User: The target is acidic phospholipase A2 Cvv-E6a from Crotalus viridis viridis.

Target sequence: SLVQFETLIMKIAGRSGLLWYSAYGCYCGWGGHGLPQDATDRCCFVHDCCYGKATDCNPKTVSYTYSEENGEIVCGGDNPCGTQICECDKAAAICFRDNIPSYSNKYWLFLPKNCRGDPEPC

Starting nanobody, numbered sequentially along the chain: QVQLQESGGGLVQAGGSLRLSCTTSGFTLSDLILSWFRQAPGEEREFVGAIVALVDTTYYADSVKGRFTISRDNAKNTFYLQMNSLKTEDTAVYYCAAFESFIGSSPPGRPRAYWGQGTQVTVSS

Predicted starting complex, target first:
Amino acid sequence: SLVQFETLIMKIAGRSGLLWYSAYGCYCGWGGHGLPQDATDRCCFVHDCCYGKATDCNPKTVSYTYSEENGEIVCGGDNPCGTQICECDKAAAICFRDNIPSYSNKYWLFLPKNCRGDPEPC
Amino acid sequence: QVQLQESGGGLVQAGGSLRLSCTTSGFTLSDLILSWFRQAPGEEREFVGAIVALVDTTYYADSVKGRFTISRDNAKNTFYLQMNSLKTEDTAVYYCAAFESFIGSSPPGRPRAYWGQGTQVTVSS
């Protein structure tokens, strides 16, 4: 679920995902066209593609199961689609963490009209 | 149509307090990131703080932590910035803003963020 995604971003990247990644670049939050603007925006592009592969549940609302083992989030439970979403969210949170050094406020609240170029295929 | 309007700005002495209000219309507050920004002359707009309504959690810039508090009144469609222990460097035009708190695709044609008109806060020594 979206609340669980927020929780994973807090745990893994140490910052609010909803605050910093709901309106970033061309693919974080609203959007879905043009070229990704930077590495953080590409995290969101990949995450959007990952959600697109999980067709049996609603990524925003499905509740998934995970555990914390040796400082790592381990996805798994009784809901296979939920586990797919958990893996998507885990990967995005790691991607956000790894790209914090290049996160730029110029892409925060980025205007969608500035998202140009041919969309990339997943 | 979403509209935001700030009020409560003015002149205050250093060490004093002031409360800003932002009245919203056109959305339910529970789906929004409700935020305050400020801009001093010749400087870029600076993030002050926000409430992420979905998880009822507040976040603040380091420069205002412990002095400023964000709260909301959903029945009045209003959120607030309580500013205590004001310093001359807090002098700025304060803007409220709202944007939706979600990750994923959304319909085209809506602005990413909605902004108020701004209210001047001047802190004198």

All structures and binding outcomes here are computed, not measured.

What does F102N+A113V do?

Expert: In the binder's CDR3, Phe102 rests against target Leu2 and Lys60, while Ala113 only grazes target Leu109. The pair is predicted to boost binding, and this mutant becomes the parent sequence. Asn102 hydrogen-bonds to target Lys60 and, through its backbone, to Ser22. Val113 packs against target Leu109, which binder Arg112 no longer does. Either the polar contacts or the larger hydrophobic side chain could explain the gain.

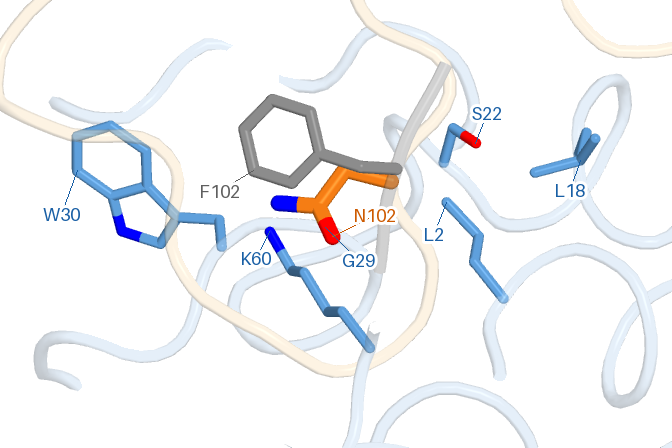
F102N near target Leu2, Ser22 and Lys60, with the old side chain gray, the new one orange and target residues blue. Only one of the repeated predictions is pictured each time, with dashes for its possible hydrogen bonds; the discussion ignores those that don't recur across predictions.

User: What about G104I+S106D+R110Y?

Expert: In CDR3, Gly104 lightly touches target residues including Gly29, His47 and Asp48, Ser106 lies against target Trp30, and Arg110 has no steady partner. Predicted affinity falls, so the parent sequence stays. Ile104 reaches target Tyr51 and Lys60, Asp106 forms a salt bridge with that lysine, and Tyr110 brushes target Trp30. However, binder Phe99 and Arg112 lose target Ala23, and Arg112 loses its hydrogen bond to target Gly25. The new contacts may come at the cost of shifting the loop.

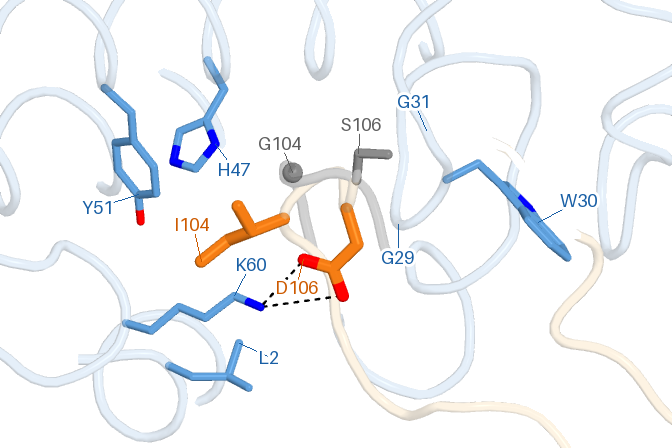
G104I and S106D with target Trp30, Gly31, Tyr51 and Lys60.

User: And S101A+N102V?

Expert: Binder Ser101 contacts target Leu18, and Asn102 bonds to target Ser22 and Lys60. Computed binding is about the same, and neither mutation is kept. Ala101 retains the leucine contact. Val102 keeps the backbone bond and exchanges the lysine bond for packing against target Trp30, possibly an even trade.

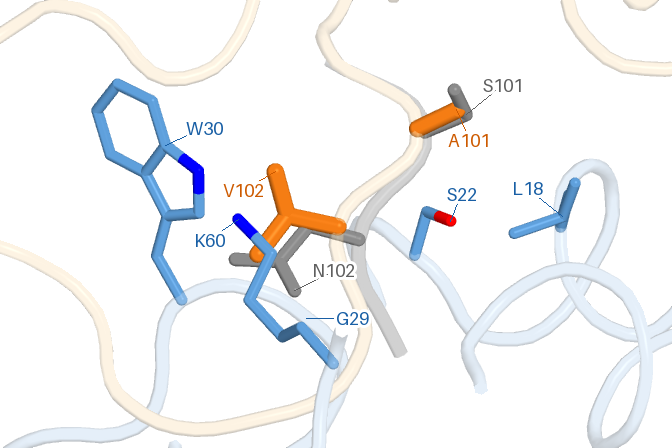
N102V and S101A with target Leu18, Ser22, Trp30 and Lys60.

User: How does I33L+V113W fare?

Expert: Ile33 in CDR1 sits against target Leu18 and Leu19, and binder Val113 against target Leu109. The mutant ranks far worse and is dropped. No reliable pose emerges, so contacts cannot explain the loss. Tryptophan may be too bulky, or leucine's different branching may fit poorly.

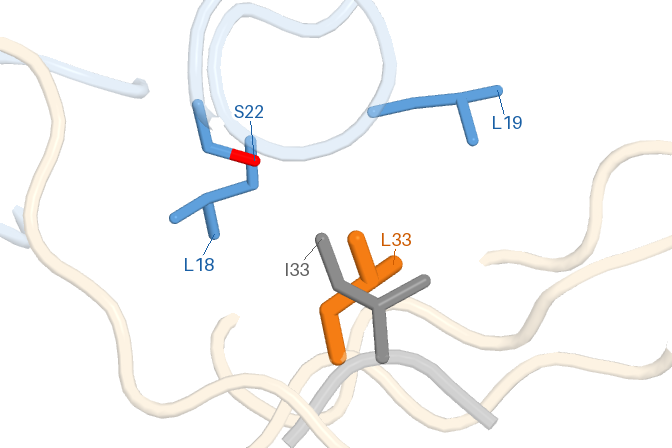
I33L with target Leu18, Leu19 and Ser22.

User: What happens with I33L+V52W+Y59T?

Expert: Binder Ile33 meets target Leu18 and Leu19. In CDR2, Val52 touches target Leu18, and Tyr59 covers target Ser16 and Leu19. Predicted affinity falls sharply, and the parent sequence stands. The binder cannot be placed with confidence. All three mutations reshape the surface facing the same two leucines, which may spoil a close fit, but none can be blamed alone.

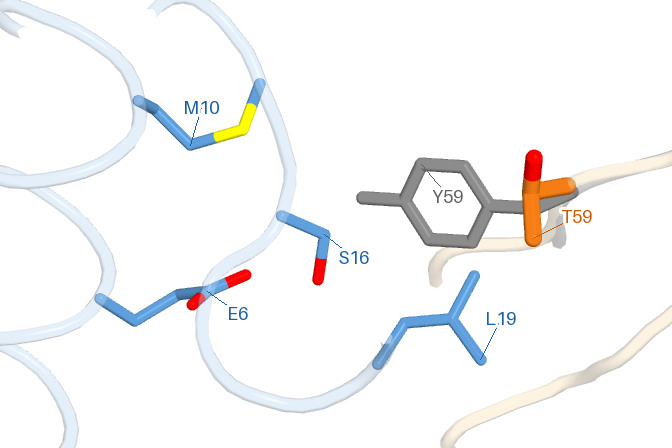
Y59T, with the mutant laid onto the parent's pose, near target Glu6, Met10, Ser16 and Leu19.

User: What about Y59P+I103V?

Expert: Binder Tyr59 contacts target Ser16 and Leu19, while Ile103 in CDR3 fills a largely hydrophobic target pocket of Leu2, Phe5, Gly17, Leu18, Tyr21 and Phe96. Computed binding goes down steeply, and the mutant is discarded. There is no dependable pose to inspect. Proline removes an aromatic ring and could distort the strand, while the shorter valine could underfill the pocket.

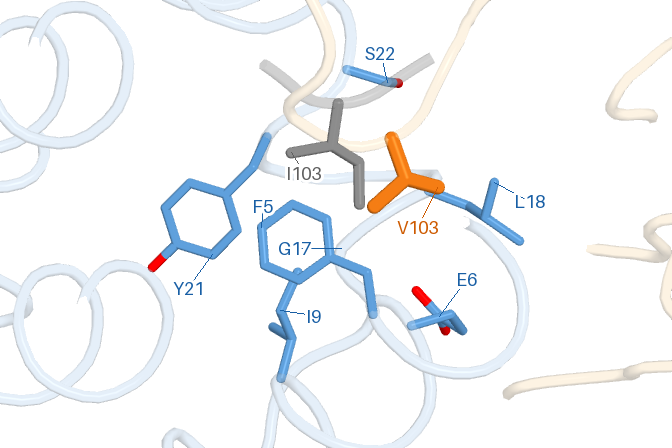
I103V with target Phe5, Gly17, Leu18 and Tyr21.

User: And A53G+S101A?

Expert: Ala53 in CDR2 has no steady target contact, and binder Ser101 leans on target Leu18. The ranking hardly moves, so the parent sequence remains. Gly53 also lacks a partner, and Ala101 skims target Leu2, Leu18 and Ser22. The serine hydroxyl again appears dispensable.

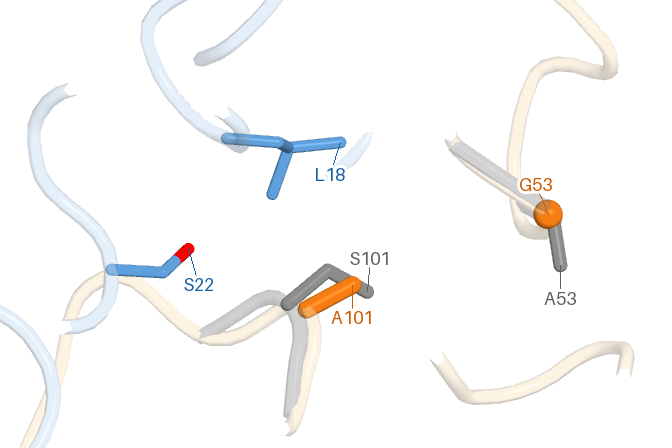
S101A and A53G with target Leu18 and Ser22.

User: What does E100N+S106H do?

Expert: In CDR3, Glu100 grazes target Ser22 and Ser106 rests against target Trp30. Predicted affinity holds roughly level, and neither mutation carries forward. Asn100 and His106 keep those same contacts, suggesting that the negative charge is unnecessary and that a ring beside the tryptophan adds little.

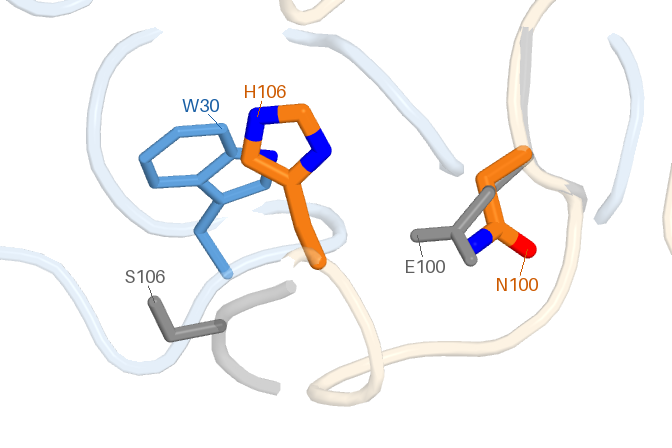
S106H and E100N with target Trp30, the old binder laid onto the new pose.

User: How about Y59H+S101I+N102S?

Expert: Binder Tyr59 covers target Ser16 and Leu19, Ser101 meets target Leu18, and Asn102 bonds to target Ser22 and Lys60. This combination is predicted to diminish binding greatly and is dropped. His59 has no steady contact, while Ile101 and Ser102 make only glancing ones, without the hydrogen bonds. Binder Phe37 also loses target Leu109, and binder Phe99 and Arg112 lose target Ala23, suggesting a wider shift. Every mutant replacing Tyr59 has ranked far worse, although it never changes alone.

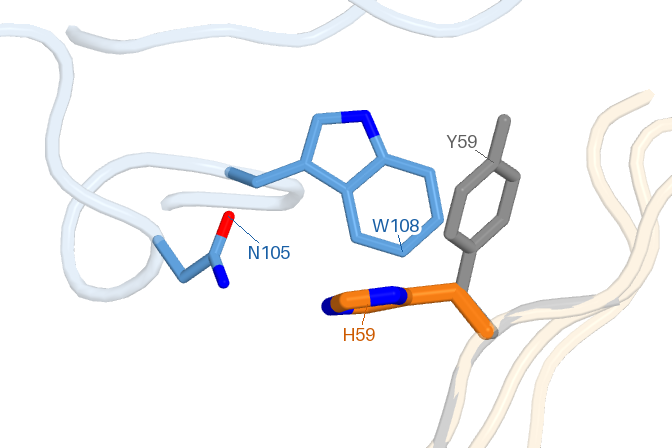
Y59H with target Asn105 and Trp108, the old binder laid onto the new pose.

User: What happens with I33T+N102F+V113A?

Expert: Binder Ile33 contacts target Leu18 and Leu19, Asn102 bonds to target Ser22 and Lys60, and Val113 meets target Leu109. The mutant ranks far worse, leaving the parent sequence in place. Thr33 and Ala113 scarcely reach their partners, though binder Arg112 regains target Leu109. Phe102 keeps the backbone bond but loses the lysine bond. Undoing the earlier pair probably contributes, and polar threonine may suit the leucines poorly.

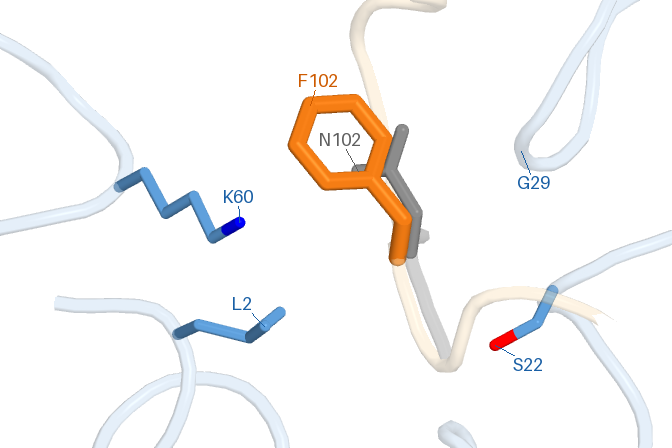
N102F with target Leu2, Ser22, Gly29 and Lys60.

User: And I33V+G104A?

Expert: Binder Ile33 lies against target Leu18 and Leu19, and Gly104 skims target Tyr27, Cys28, Gly29, His47 and Asp48. Computed binding goes up, making this the parent sequence. Val33 touches the leucines only lightly, Ala104 packs against target Tyr51, and binder Ile103 gains a backbone hydrogen bond with target Gly29. The added methyl may fill a small gap and steady the loop, while valine stays nonpolar and branches like isoleucine. Their effects are not separated.

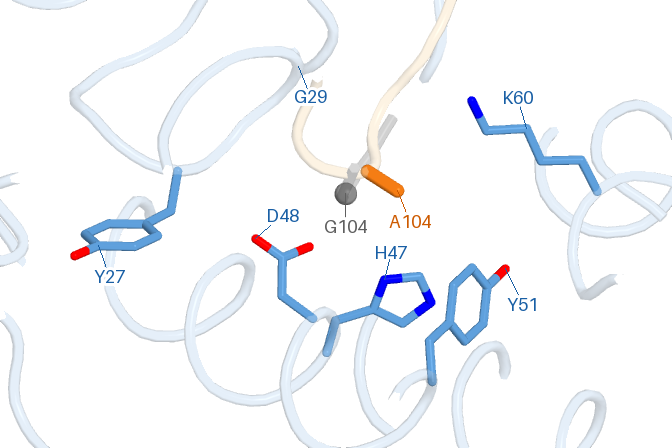
G104A with target Gly29, His47, Asp48 and Tyr51.

User: What about A53G+V55I?

Expert: In CDR2, Ala53 has no steady partner and Val55 contacts target Val3. Predicted affinity falls, and the mutant is set aside. Gly53 remains without contacts, Ile55 moves to target Glu6 and Leu18, and binder Ile103 gains target Leu2 and Ile9. Meanwhile, binder Arg112 loses target Ala23 and its hydrogen bonds to target Gly25 and Cys28. Those losses may outweigh the extra packing.

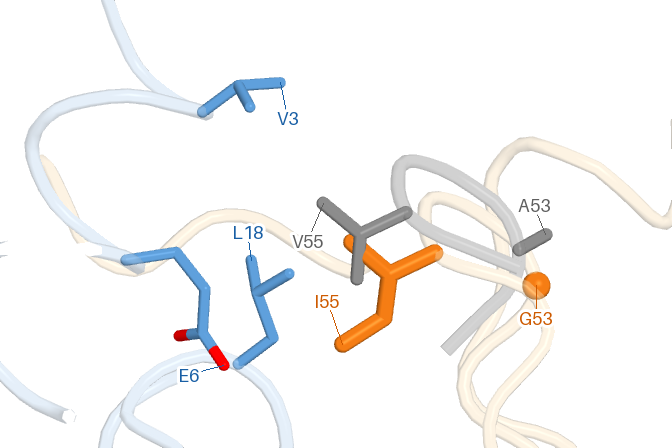
V55I and A53G with target Val3, Glu6 and Leu18.

User: How does V55I+E100R+P111E fare?

Expert: Binder Val55 meets target Val3, while in CDR3 Glu100 grazes target Ser22 and Pro111 grazes target Trp30. The mutant ranks about level and is not adopted. Ile55 and Ile103 make the same new contacts as before, this time without the Arg112 losses, which may explain the difference. Arg100 just reaches the serine, and Glu111 has no steady contact.

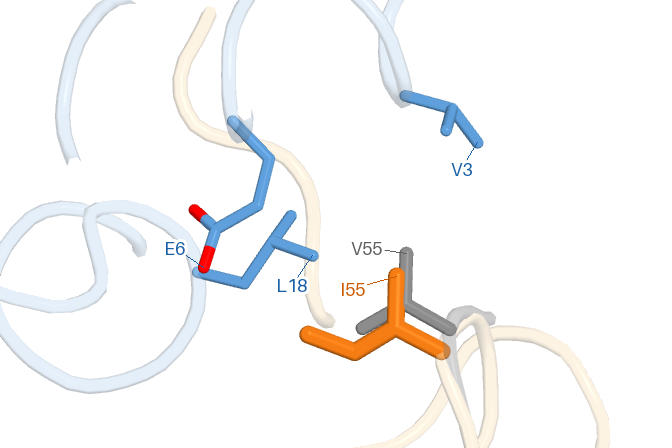
V55I with target Val3, Glu6 and Leu18.

User: And T57R+P111E?

Expert: Thr57 in CDR2 has no steady partner, and binder Pro111 brushes target Trp30. Computed binding is essentially unchanged, so the parent sequence stays. Arg57 skims target Met10, and Glu111 skims the tryptophan. Binder Ser105 gains hydrogen bonds to target Tyr27 and Asp48, and Ser106 to target Lys60. These bring no evident benefit, perhaps because they replace bonds to water.

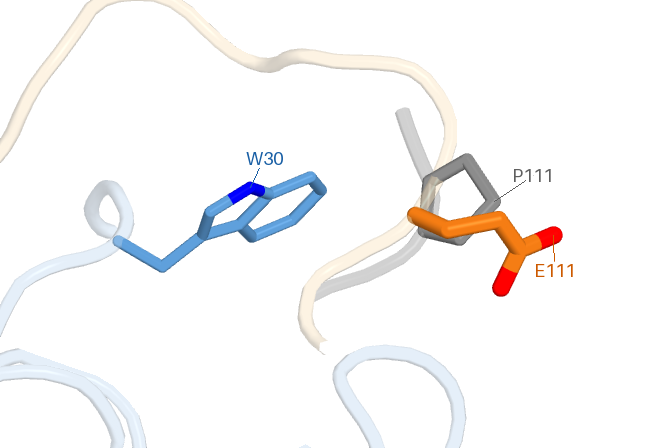
P111E with target Trp30.

User: What does L32Y+E100R+P111E do?

Expert: Leu32 in CDR1 has no steady target contact, while binder Glu100 and Pro111 lightly touch target Ser22 and Trp30, respectively. Predicted affinity rises, and this becomes the parent sequence. Tyr32 likewise lacks a partner, Arg100 and Glu111 keep the faint contacts, and binder Ser101 loses its packing against target Leu18. The contacts do not explain the gain. Loop shape or electrostatics might, but no single mutation can take the credit.

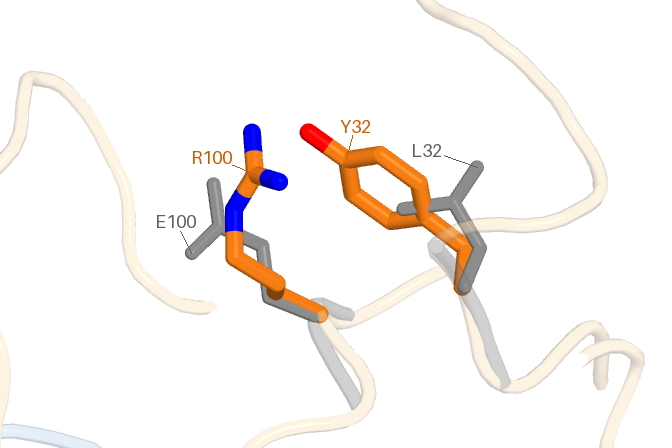
E100R and L32Y, with no target residue close enough to be drawn.

User: Which design is best overall?

Expert: It is the mutant carrying L32Y+I33V+E100R+F102N+G104A+P111E+A113V, which ranks far better than the start and has a confidently predicted interface.

Final sequence: QVQLQESGGGLVQAGGSLRLSCTTSGFTLSDYVLSWFRQAPGEEREFVGAIVALVDTTYYADSVKGRFTISRDNAKNTFYLQMNSLKTEDTAVYYCAAFRSNIASSPPGRERVYWGQGTQVTVSS

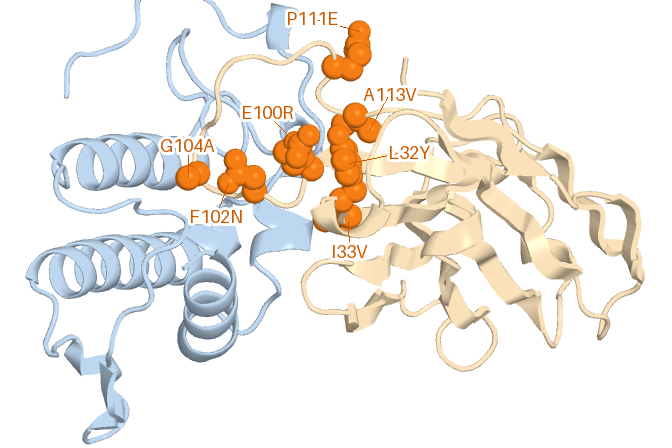
The whole final complex, with the target pale blue, the binder pale orange and side chains that differ from the start as orange spheres.

User: What does this target want from a binder?

Expert: The predictions favor hydrophobic cover in three places. Binder Ile103 fills the target pocket around Phe5, Tyr21 and Phe96. Binder Val52, Leu54 and Tyr59 cover target Leu18 and Leu19, with nonpolar valine or isoleucine nearby at position 33. The binder's aromatic Phe37, Phe47, Phe99 and Trp115, together with Val113, surround target Trp108 and Leu109. Several of these positions are never varied, so their role rests on modelled contacts alone.

They also favor a hydrogen-bonded CDR3. Binder Arg112 bonds to the target backbone at Gly25, Cys28 and Phe110, Ser105 to target Asp48, and Ser106 to target Gly29 and Gly31. The backbone at binder position 102 bonds to target Ser22, and asparagine or valine both appear acceptable there. A small alanine at 104 suits target Tyr51. Binder Tyr32, Arg100 and Glu111 are favored as a set, for unclear reasons.

The predictions argue against replacing binder Tyr59, shortening Ile103, placing leucine or threonine at 33, putting bulky residues at 104 or 113, and gaining contacts at the expense of Arg112. Each of these cautions comes from combined mutations, so the individual causes remain inferences.